# A nanobody against the charged loops of MoeA

A single phenylalanine stood among the acidic and basic loop residues of this site on MoeA, a molybdopterin molybdotransferase from Nocardioides. All structures and binding outcomes described here were computed, not measured.

Target: MTDPACSVDEHRARVLEGVRALDAEVVPLADALGRRLAADVVADLSVPPFDHAAMDGFAVRAADVAAVPVSLPVTGAVAAGDEVTPLAPGTAIRIMTGAPVPPEADLVVPFEWTSGTDPVEVRERADAGRHIRFEGEDVRAGDVALAAGVRLGPAQLGLLTSVGASTVPVRSRPRLAVLSTGAELVKGHVPDSNSPTLVAAGRDAGADSAAFGPAPDDLAGFRTLLAAAAEAV

Starting nanobody: QVQLQESGGGLVQSGGSLRLSCAASRNDVRFNIMGWYRQAPGNQRELVASIRGRGYASYVDSVKGRFTISRDIAENTVYLQMNSLNPEDTAVYYCKGIYGYGDDFEDYWGKGTQVTVSS

The two are predicted to dock like this:
Amino acid sequence: MTDPACSVDEHRARVLEGVRALDAEVVPLADALGRRLAADVVADLSVPPFDHAAMDGFAVRAADVAAVPVSLPVTGAVAAGDEVTPLAPGTAIRIMTGAPVPPEADLVVPFEWTSGTDPVEVRERADAGRHIRFEGEDVRAGDVALAAGVRLGPAQLGLLTSVGASTVPVRSRPRLAVLSTGAELVKGHVPDSNSPTLVAAGRDAGADSAAFGPAPDDLAGFRTLLAAAAEAV
Amino acid sequence: QVQLQESGGGLVQSGGSLRLSCAASRNDVRFNIMGWYRQAPGNQRELVASIRGRGYASYVDSVKGRFTISRDIAENTVYLQMNSLNPEDTAVYYCKGIYGYGDDFEDYWGKGTQVTVSS
């Protein structure tokens, strides 16, 4: 009786000694699911890409609401997807969650702390910086978004889209040729159930796999099939 | 951990000027907003000026036209130029940096620098 644990560990090590990383190829994100990155992907865009409101309310300067209550004229509104609206001193902009914060603003006052009207009466205050999600707080442009070797699942593809990647460098798929042999297969006496199973297993493991054969019993015929399989891959 | 260190405080006569500096101990923590606050004896700490990004500054009314906030993002430093000082400007001045997002904000405060304006 052999010791399977020692044999397995030793055999695994020998198999892995022969494995080399395949060449890289650049693919569109649409083709990248299940692939492995061949190189680091550096973010082209920050995530979030701009400062935006974390709550519905009013964008203001904290200095203009240093003492409450205070009434400010409302000079605009901005929703998610809009272009940023400038903020004049002593005024407020109605702002929706996800909307770009005016660069002159440093505070979003939640709607619930206000009259909600125009002019808006601000009744409670917070310090500068509150209720704003800042550009790059998750990933900054120029940082490594995903490291080489990472397998690309749905979450990774989402991140790559957000950081501005439209193509990615991935490891090429291994090419697998499945060859079947046996006089009974060549003669058509027995269905070849192993070739579909092995082709499917290769595809589940991430390879480009195809079946060839069955091979004839003679060496010349076998060599011909092997050459065709090697050429096709 | 980033630390903020103020400098430039001191004693000055009414009408005089001071320039406060606040340097972060690390350049790799980028504050989204930096500001100056002050606390006079017996009072609450109050906002004086804040700056978002490189140049979006705002000021409380009591210092408009006399104080200028600026920052050097590369050196992670914020400044307060204080002109036409009067005795009511006497306070401990604190630097503040805001780093992070949403309700998980990290507020970083300096230890303060004393400004005393004599009459």

Numbering runs sequentially along each chain, without an antibody scheme. At the start, the binder's CDR1 lay against that phenylalanine, target Phe134. CDR2 met target Asp51 and the stretch from Pro102 to Asp106, while CDR3 followed the target loop from Asp127 onward. Each mutant was made from the working design, the best nanobody so far. Mutated residues always belong to the binder, and their contact partners to the target.

## Around Phe134 and Pro103

The first mutant was Asn32→Tyr/Arg54→Lys. Asn32, in CDR1, had rested on target Phe134, while Arg54, in CDR2, had no stable partner. Relative to the starting nanobody, the pair was predicted to favor complex formation, and it became the working design. Tyr32 covered both Phe134 and Glu137, although binder Tyr37 stopped packing against target Asp127. Since Lys54 found no lasting contact, the broader reach of the tyrosine seemed the likelier cause.

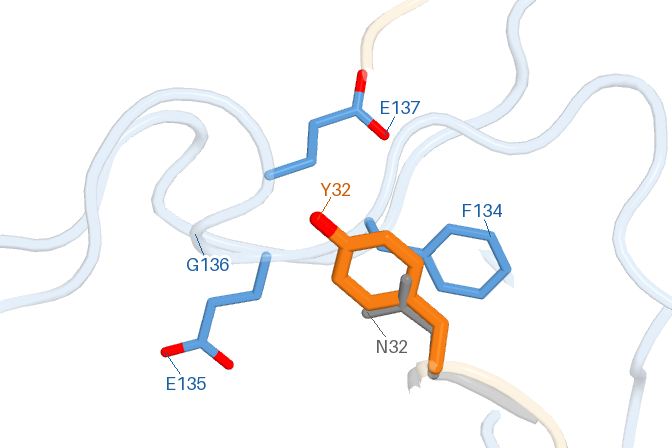
Asn32→Tyr beside target Phe134 and Glu137, with the old side chain gray, the new one orange and target residues blue. The close-ups each come from a single predicted structure, whose polar contacts are dashed; some don't hold up in repeat predictions, and the text doesn't count them.

Ile33→Leu/Tyr56→Phe/Ser58→Lys/Gly102→Asp involved all three CDRs. Ile33 had nestled among target Asp106, Ala128 and Phe134, Tyr56 against Pro103 and Glu104, and Ser58 against Arg61; the Gly102 backbone had hydrogen-bonded to Arg133 and Glu137. Together the mutations sharply decreased predicted affinity. No reliable binding pose emerged, so the loss could not be traced to any one of them.

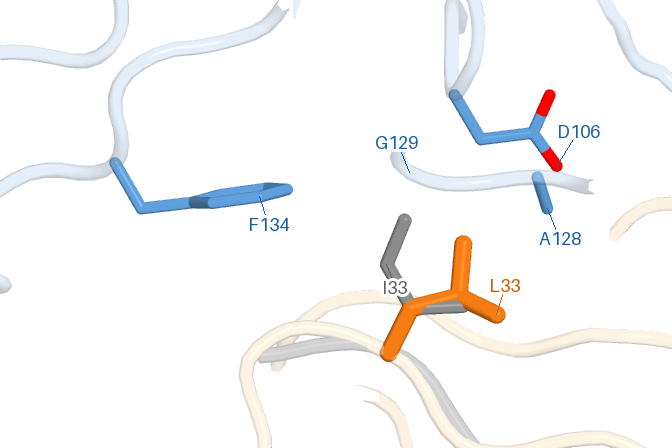
Ile33→Leu near target Asp106, Ala128 and Phe134, with the mutant overlaid on the earlier design's pose.

Tyr56→Val/Tyr101→Arg/Gly102→Leu replaced the ring on target Pro103 and Glu104, a CDR3 ring on Glu137 and Asp138, and the glycine bonded to Arg133 and Glu137. The computed consequence was that binding worsened. Val56 kept the same neighbors, and Arg101 formed a salt bridge with Asp138 but approached Arg133. Leu102 lay along Arg130 through Arg133 without the earlier backbone bonds. Charge repulsion or a displaced CDR3 may have outweighed the added packing.

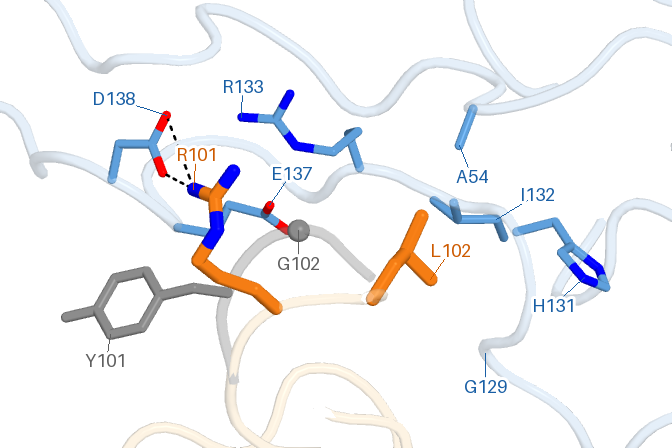
Tyr101→Arg/Gly102→Leu with target His131, Ile132, Arg133, Glu137 and Asp138.

Next came Tyr32→Leu/Tyr56→Phe/Tyr59→Trp/Asp107→Ser. Tyr32 had covered target Phe134 and Glu137, Tyr56 had met Pro103 and Glu104, and Tyr59 had grazed Ala63. Asp107, in CDR3, had paired with Arg130 close to the like-charged Asp127. Where these mutations were made, modelled affinity fell steeply. The complex was too uncertain to show whether lost aromatic surface, lost charge or added bulk mattered most.

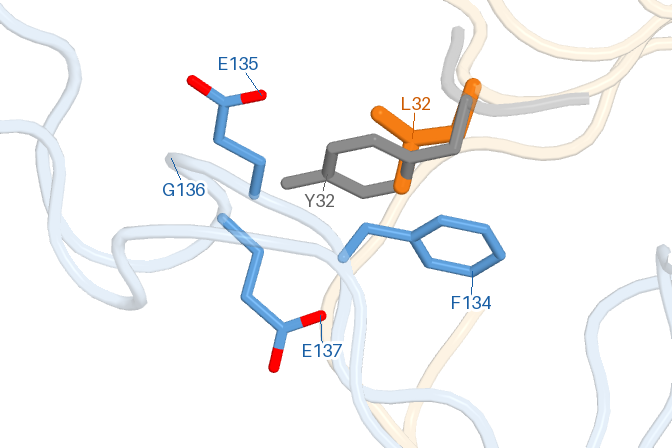
Tyr32→Leu beside the target loop from Phe134 to Glu137.

## CDR2 and the proline loop

In Arg52→Glu/Tyr56→Phe/Ile98→Asn/Asp103→Glu, the outgoing arginine had formed a salt bridge with target Asp51, packed against it and Pro103, and hydrogen-bonded to the backbone of Pro102, Pro103 and Ala105. Tyr56 had lain on Pro103 and Glu104, Ile98 had brushed Ala128 and Gly129, and binder Asp103 had paired with Arg133. This mutant was predicted to bind far more loosely.

Glu52 only skimmed target Pro103, and binder Glu103 had no regular partner. Phe56 kept its packing, while binder Asn98 and Lys96 gained hydrogen bonds to the target's Ala128 backbone. The charge reversal was the main suspect, because glutamate can neither pair with aspartate nor donate hydrogen bonds to backbone carbonyls.

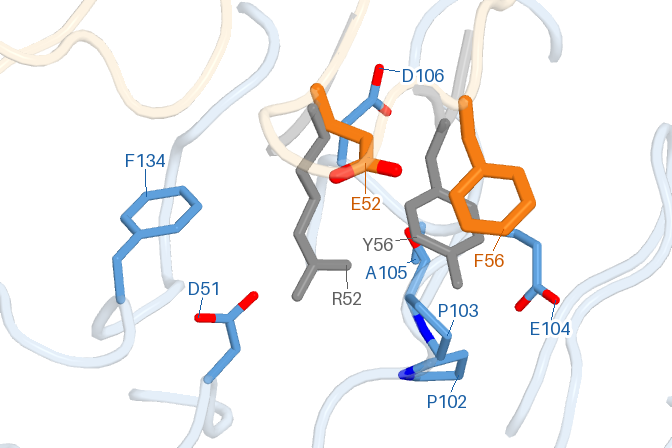
Arg52→Glu/Tyr56→Phe with target Asp51 and the stretch from Pro102 to Asp106.

Tyr56→Ile/Ala57→Arg altered adjacent CDR2 residues, the first seated on target Pro103 and Glu104, the second just reaching Arg61. Computed binding was greatly diminished, and the nanobody could not be placed with confidence. Losing a flat ring against proline, or bringing a positive charge toward Arg61, could have been responsible.

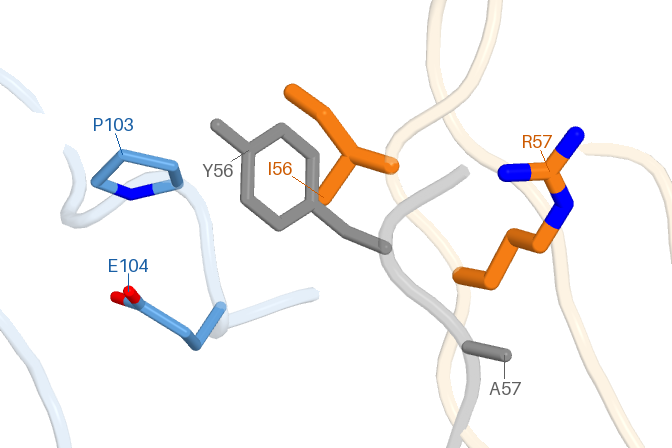
Tyr56→Ile/Ala57→Arg near target Pro103 and Glu104.

## The loop from Asp127 to Arg140

Gly102→Ser/Phe105→Gln/Asp107→Tyr lay entirely within CDR3. Gly102 had bonded through its backbone to target Arg133 and Glu137, Phe105 had leaned on Phe134, and Asp107 had paired with Arg130 beside Asp127. Relative to the working design, the trio appeared to favor the modelled complex, and it was carried forward.

Gln105 settled against Arg130, whereas Ser102 and Tyr107 made no persistent contacts. In CDR1, binder Arg30 gained a salt bridge to target Glu135, and binder Tyr32 a hydrogen bond to the Glu137 backbone. The benefit may therefore have been partly indirect, through a reseating of the loops.

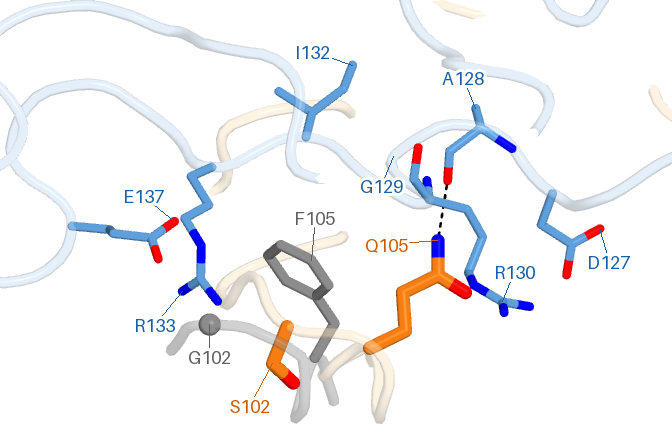
Gly102→Ser/Phe105→Gln with target Arg130, Arg133 and Glu137.

Arg30→Ile/Tyr32→His/Tyr101→Arg followed. Arg30 had held the side chain and backbone of target Glu135 while lying against the like-charged Arg140. Tyr32 had spanned Phe134 and Glu137, and Tyr101 had shifted onto Ile132 and Arg133. The combination decreased predicted affinity.

Ile30 scarcely reached Arg140, His32 retained only Phe134, and Arg101 again paired with Asp138 close to Arg133. Binder Ser102 picked up contacts with target Arg133 and Glu137, but these apparently could not offset the shorter reach of CDR1 or the repulsion at position 101.

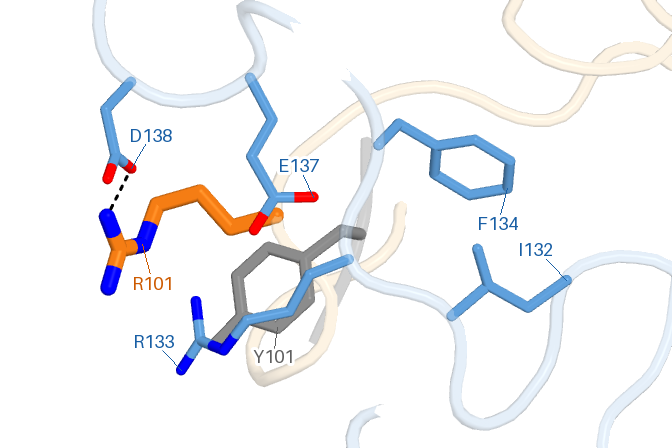
Tyr101→Arg among target Ile132, Arg133, Glu137 and Asp138.

Gly100→Ser/Asp103→Gly changed two lightly engaged CDR3 residues, the first near target Phe134 and the second near Arg130 and His131. In the prediction, binding held about level, and the working design stayed as it was. Ser100 packed against Phe134 and hydrogen-bonded to Glu137, and the following binder residues gained contacts with target Glu137 and Asp138. Those gains may have been cancelled as binder Arg30 lost its salt bridge to Glu135 and binder Tyr101 left Arg133.

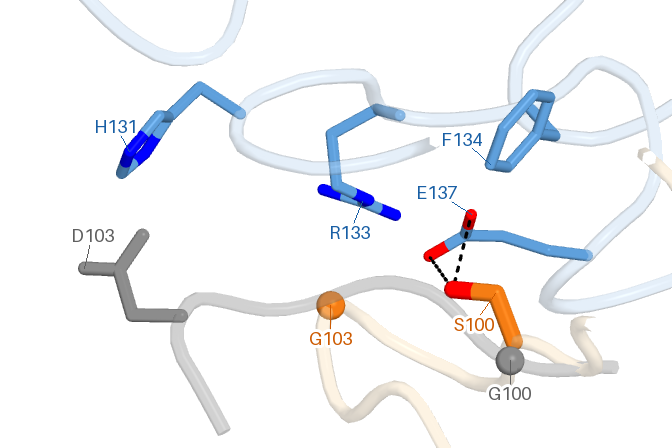
Gly100→Ser/Asp103→Gly with target His131, Arg133, Phe134 and Glu137.

In Tyr59→Phe/Gly100→Ala/Tyr101→Phe, the original residues had respectively grazed target Arg61 and Ala63, brushed Phe134, and rested on Ile132 and Arg133. With these mutations, expected affinity slipped. Phe59 and Phe101 made only glancing contact with Ala63 and Glu137, respectively, and Ala100 had no stable partner. The Tyr101 hydroxyl may have suited this polar surface, although its effect was not isolated.

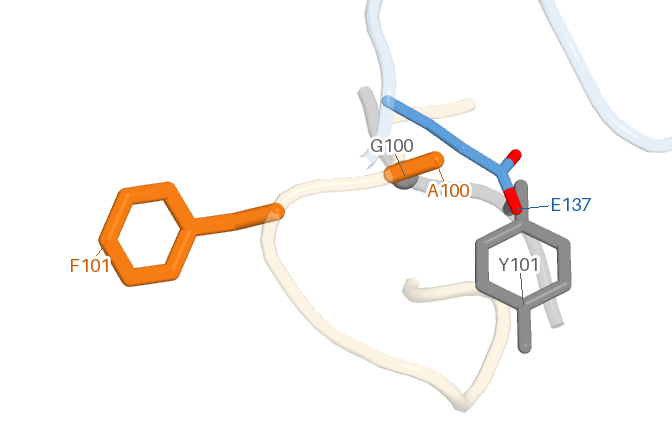
Gly100→Ala/Tyr101→Phe near target Glu137, with the old binder overlaid on the new pose.

Tyr32→Asn/Gln105→Phe restored two starting residues. Tyr32 had covered target Phe134 and Glu137, bonding to the latter's backbone, and Gln105 had lain against Arg130. This nanobody was predicted to bind more loosely. Phe105 still found Gly129 and Arg130, but Asn32 touched only Phe134, and binder Arg30 lost its salt bridge to target Glu135. The pattern suggested that shortening residue 32 was the greater cost.

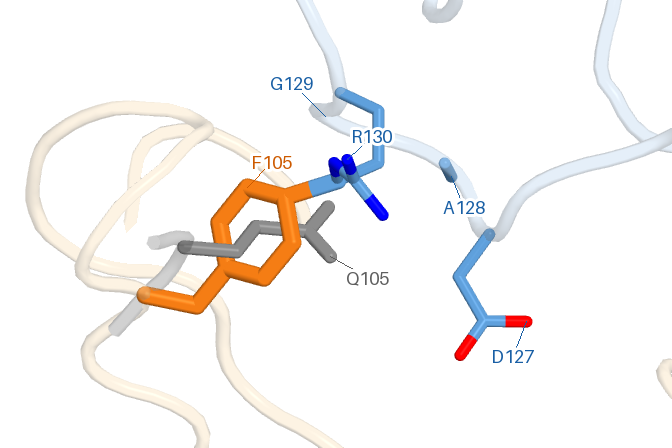
Gln105→Phe beside the target segment from Asp127 to Arg130.

Tyr32→Arg/Gln105→Tyr exchanged the same residues, again starting from contacts with target Phe134 and Glu137 and with Arg130. Modelled binding was essentially unaffected, and the mutant was not adopted. Arg32 lay on Phe134 and hydrogen-bonded to the Glu135 backbone; Tyr105 covered Gly129 and Arg130 and bonded to the Ala128 backbone. A long hydrogen-bond donor could apparently stand in for Tyr32, unless Tyr105 was masking a loss.

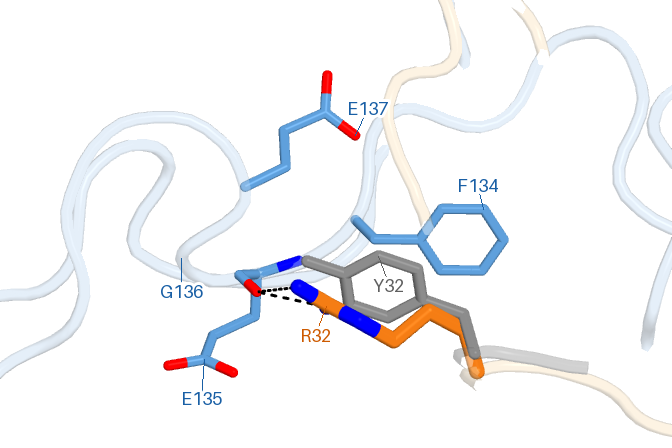
Tyr32→Arg with target Phe134, Glu135 and Glu137.

## Across the site, from Asp51 to Glu137

Tyr32→Gln/Tyr56→Leu/Asp103→Phe replaced the ring on target Phe134 and Glu137, the ring on Pro103 and Glu104, and an aspartate at the edge of Arg130 and His131. Compared with the working design, it was predicted to strongly disfavor complex formation. Removing both rings was a plausible cause, but there was no dependable pose to check this against.

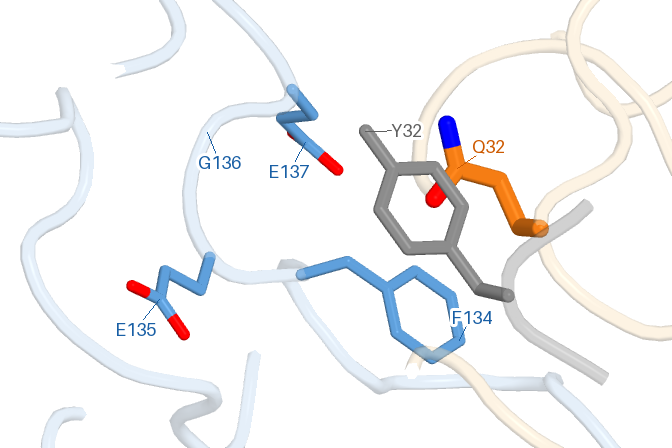
Tyr32→Gln alongside target Phe134 through Glu137.

In Arg52→His/Tyr59→Arg/Asp103→Ile, Arg52 had linked target Asp51 with the backbone of Pro102, Pro103 and Ala105. Tyr59 had only skimmed Arg61 and Ala63, as binder Asp103 had Arg130 and His131. The mutations greatly decreased computed affinity and left the binding geometry unresolved. Histidine was probably too short, and too seldom charged, to reproduce the arginine's network, though the other mutations may have contributed.

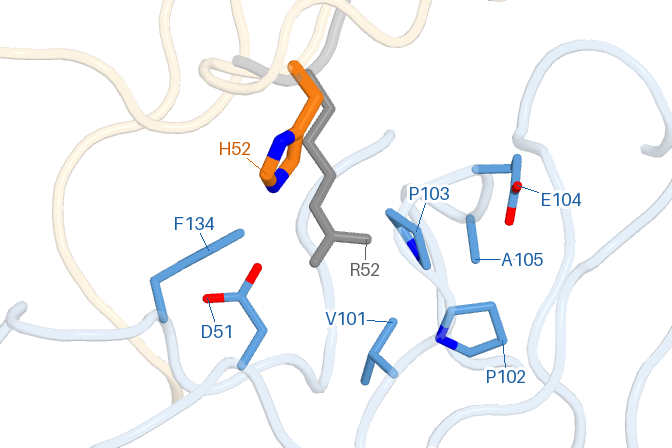
Arg52→His near target Asp51, Pro102, Pro103 and Ala105, with the mutant overlaid on the earlier design's pose.

Arg30→Leu/Tyr56→Phe changed the arginine between target Glu135 and Arg140 and the tyrosine on Pro103 and Glu104. The predicted result was that binding worsened. Leu30 packed against Arg140 but made no bonds to Glu135, while Phe56 kept both neighbors. With the packing largely intact, the loss of polar groups at either position seemed the likely explanation.

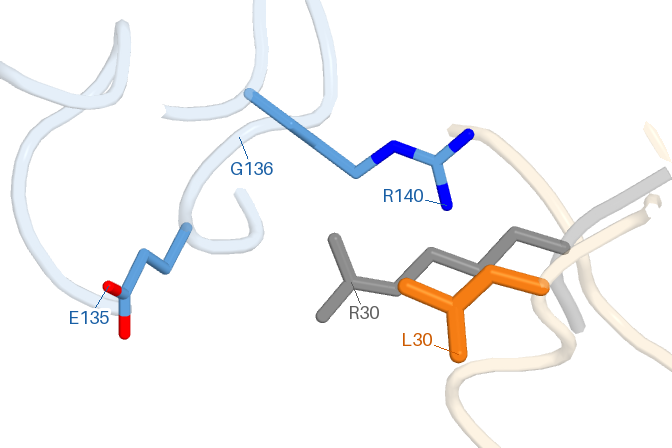
Arg30→Leu with target Glu135, Gly136 and Arg140.

Gly53→Ile/Tyr59→His/Gly100→Ser/Tyr107→Asp spanned CDR2 and CDR3. Gly53 and Tyr107 had lacked stable partners, Tyr59 had grazed target Arg61 and Ala63, and Gly100 had brushed Phe134. Where these mutations were made, predicted affinity climbed, and the mutant became the working design.

Ser100 again engaged Phe134 and Glu137, and Asp107 recovered its salt bridge with Arg130 despite nearby Asp127. Ile53 made no lasting contact and His59 hardly reached Ala63, yet binder Lys54 now bridged target Asp51 and Glu135, and binder Arg52 shifted its packing from Asp51 to Asp106. In exchange, binder Arg30 and Tyr32 gave up their respective salt bridge and backbone bond. Better charge pairing overall probably helped, but no single mutation could be credited.

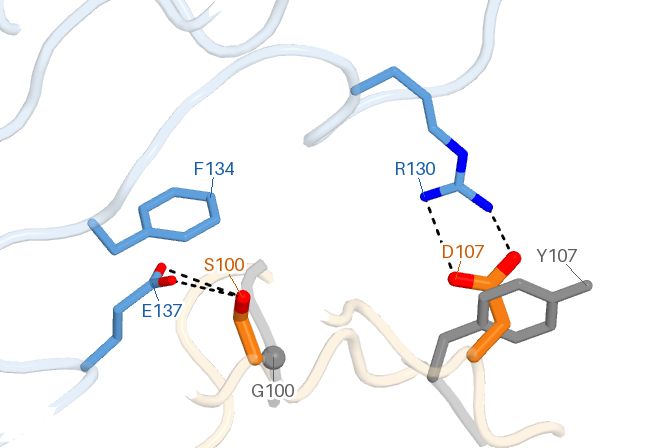
Gly100→Ser/Tyr107→Asp with target Arg130, Phe134 and Glu137.

## The whole interface

That last mutant was the best design, with a confidently modelled interface and far better predicted binding than the starting nanobody. It carried Asn32→Tyr/Gly53→Ile/Arg54→Lys/Tyr59→His/Gly100→Ser/Gly102→Ser/Phe105→Gln, position 107 having returned to aspartate.

Final nanobody: QVQLQESGGGLVQSGGSLRLSCAASRNDVRFYIMGWYRQAPGNQRELVASIRIKGYASHVDSVKGRFTISRDIAENTVYLQMNSLNPEDTAVYYCKGIYSYSDDQEDYWGKGTQVTVSS

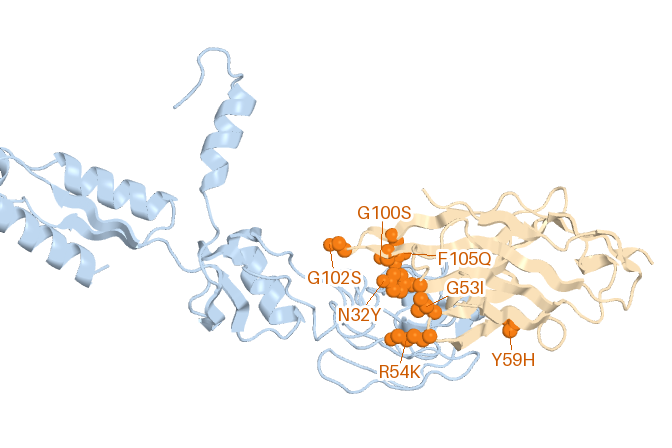
The final complex, with the target pale blue, the binder pale orange and side chains that differ from the start as orange spheres.

The predictions favored a binder that surrounded target Phe134 and offered polar partners to the loops nearby. In CDR1, that meant keeping Arg30 and Ile33 and placing a long side chain at 32, tyrosine or possibly arginine, to reach past the phenylalanine. In CDR2, they favored Arg52 against target Asp51 and the proline loop's backbone, Lys54 between target Asp51 and Glu135, and Tyr56 beside target Glu104. Every mutant that replaced binder Arg52 or Tyr56 fared worse, although each also carried other mutations.

In CDR3, the preferred arrangement had small polar serines at 100 and 102 flanking Tyr101, facing target Glu137 and Asp138. Binder Lys96, Asp103 and Asp107 paired with target Asp127, Arg133 and Arg130, respectively, and binder Gln105 hydrogen-bonded along the same loop, though positions 103, 105 and 107 tolerated alternatives. On the evidence of these combined mutations, the predictions argued against an acidic or short residue at binder position 52, aliphatic replacements at 30 or 56, a shorter side chain at 32, arginine at 101, and bulk or negative charge at 102.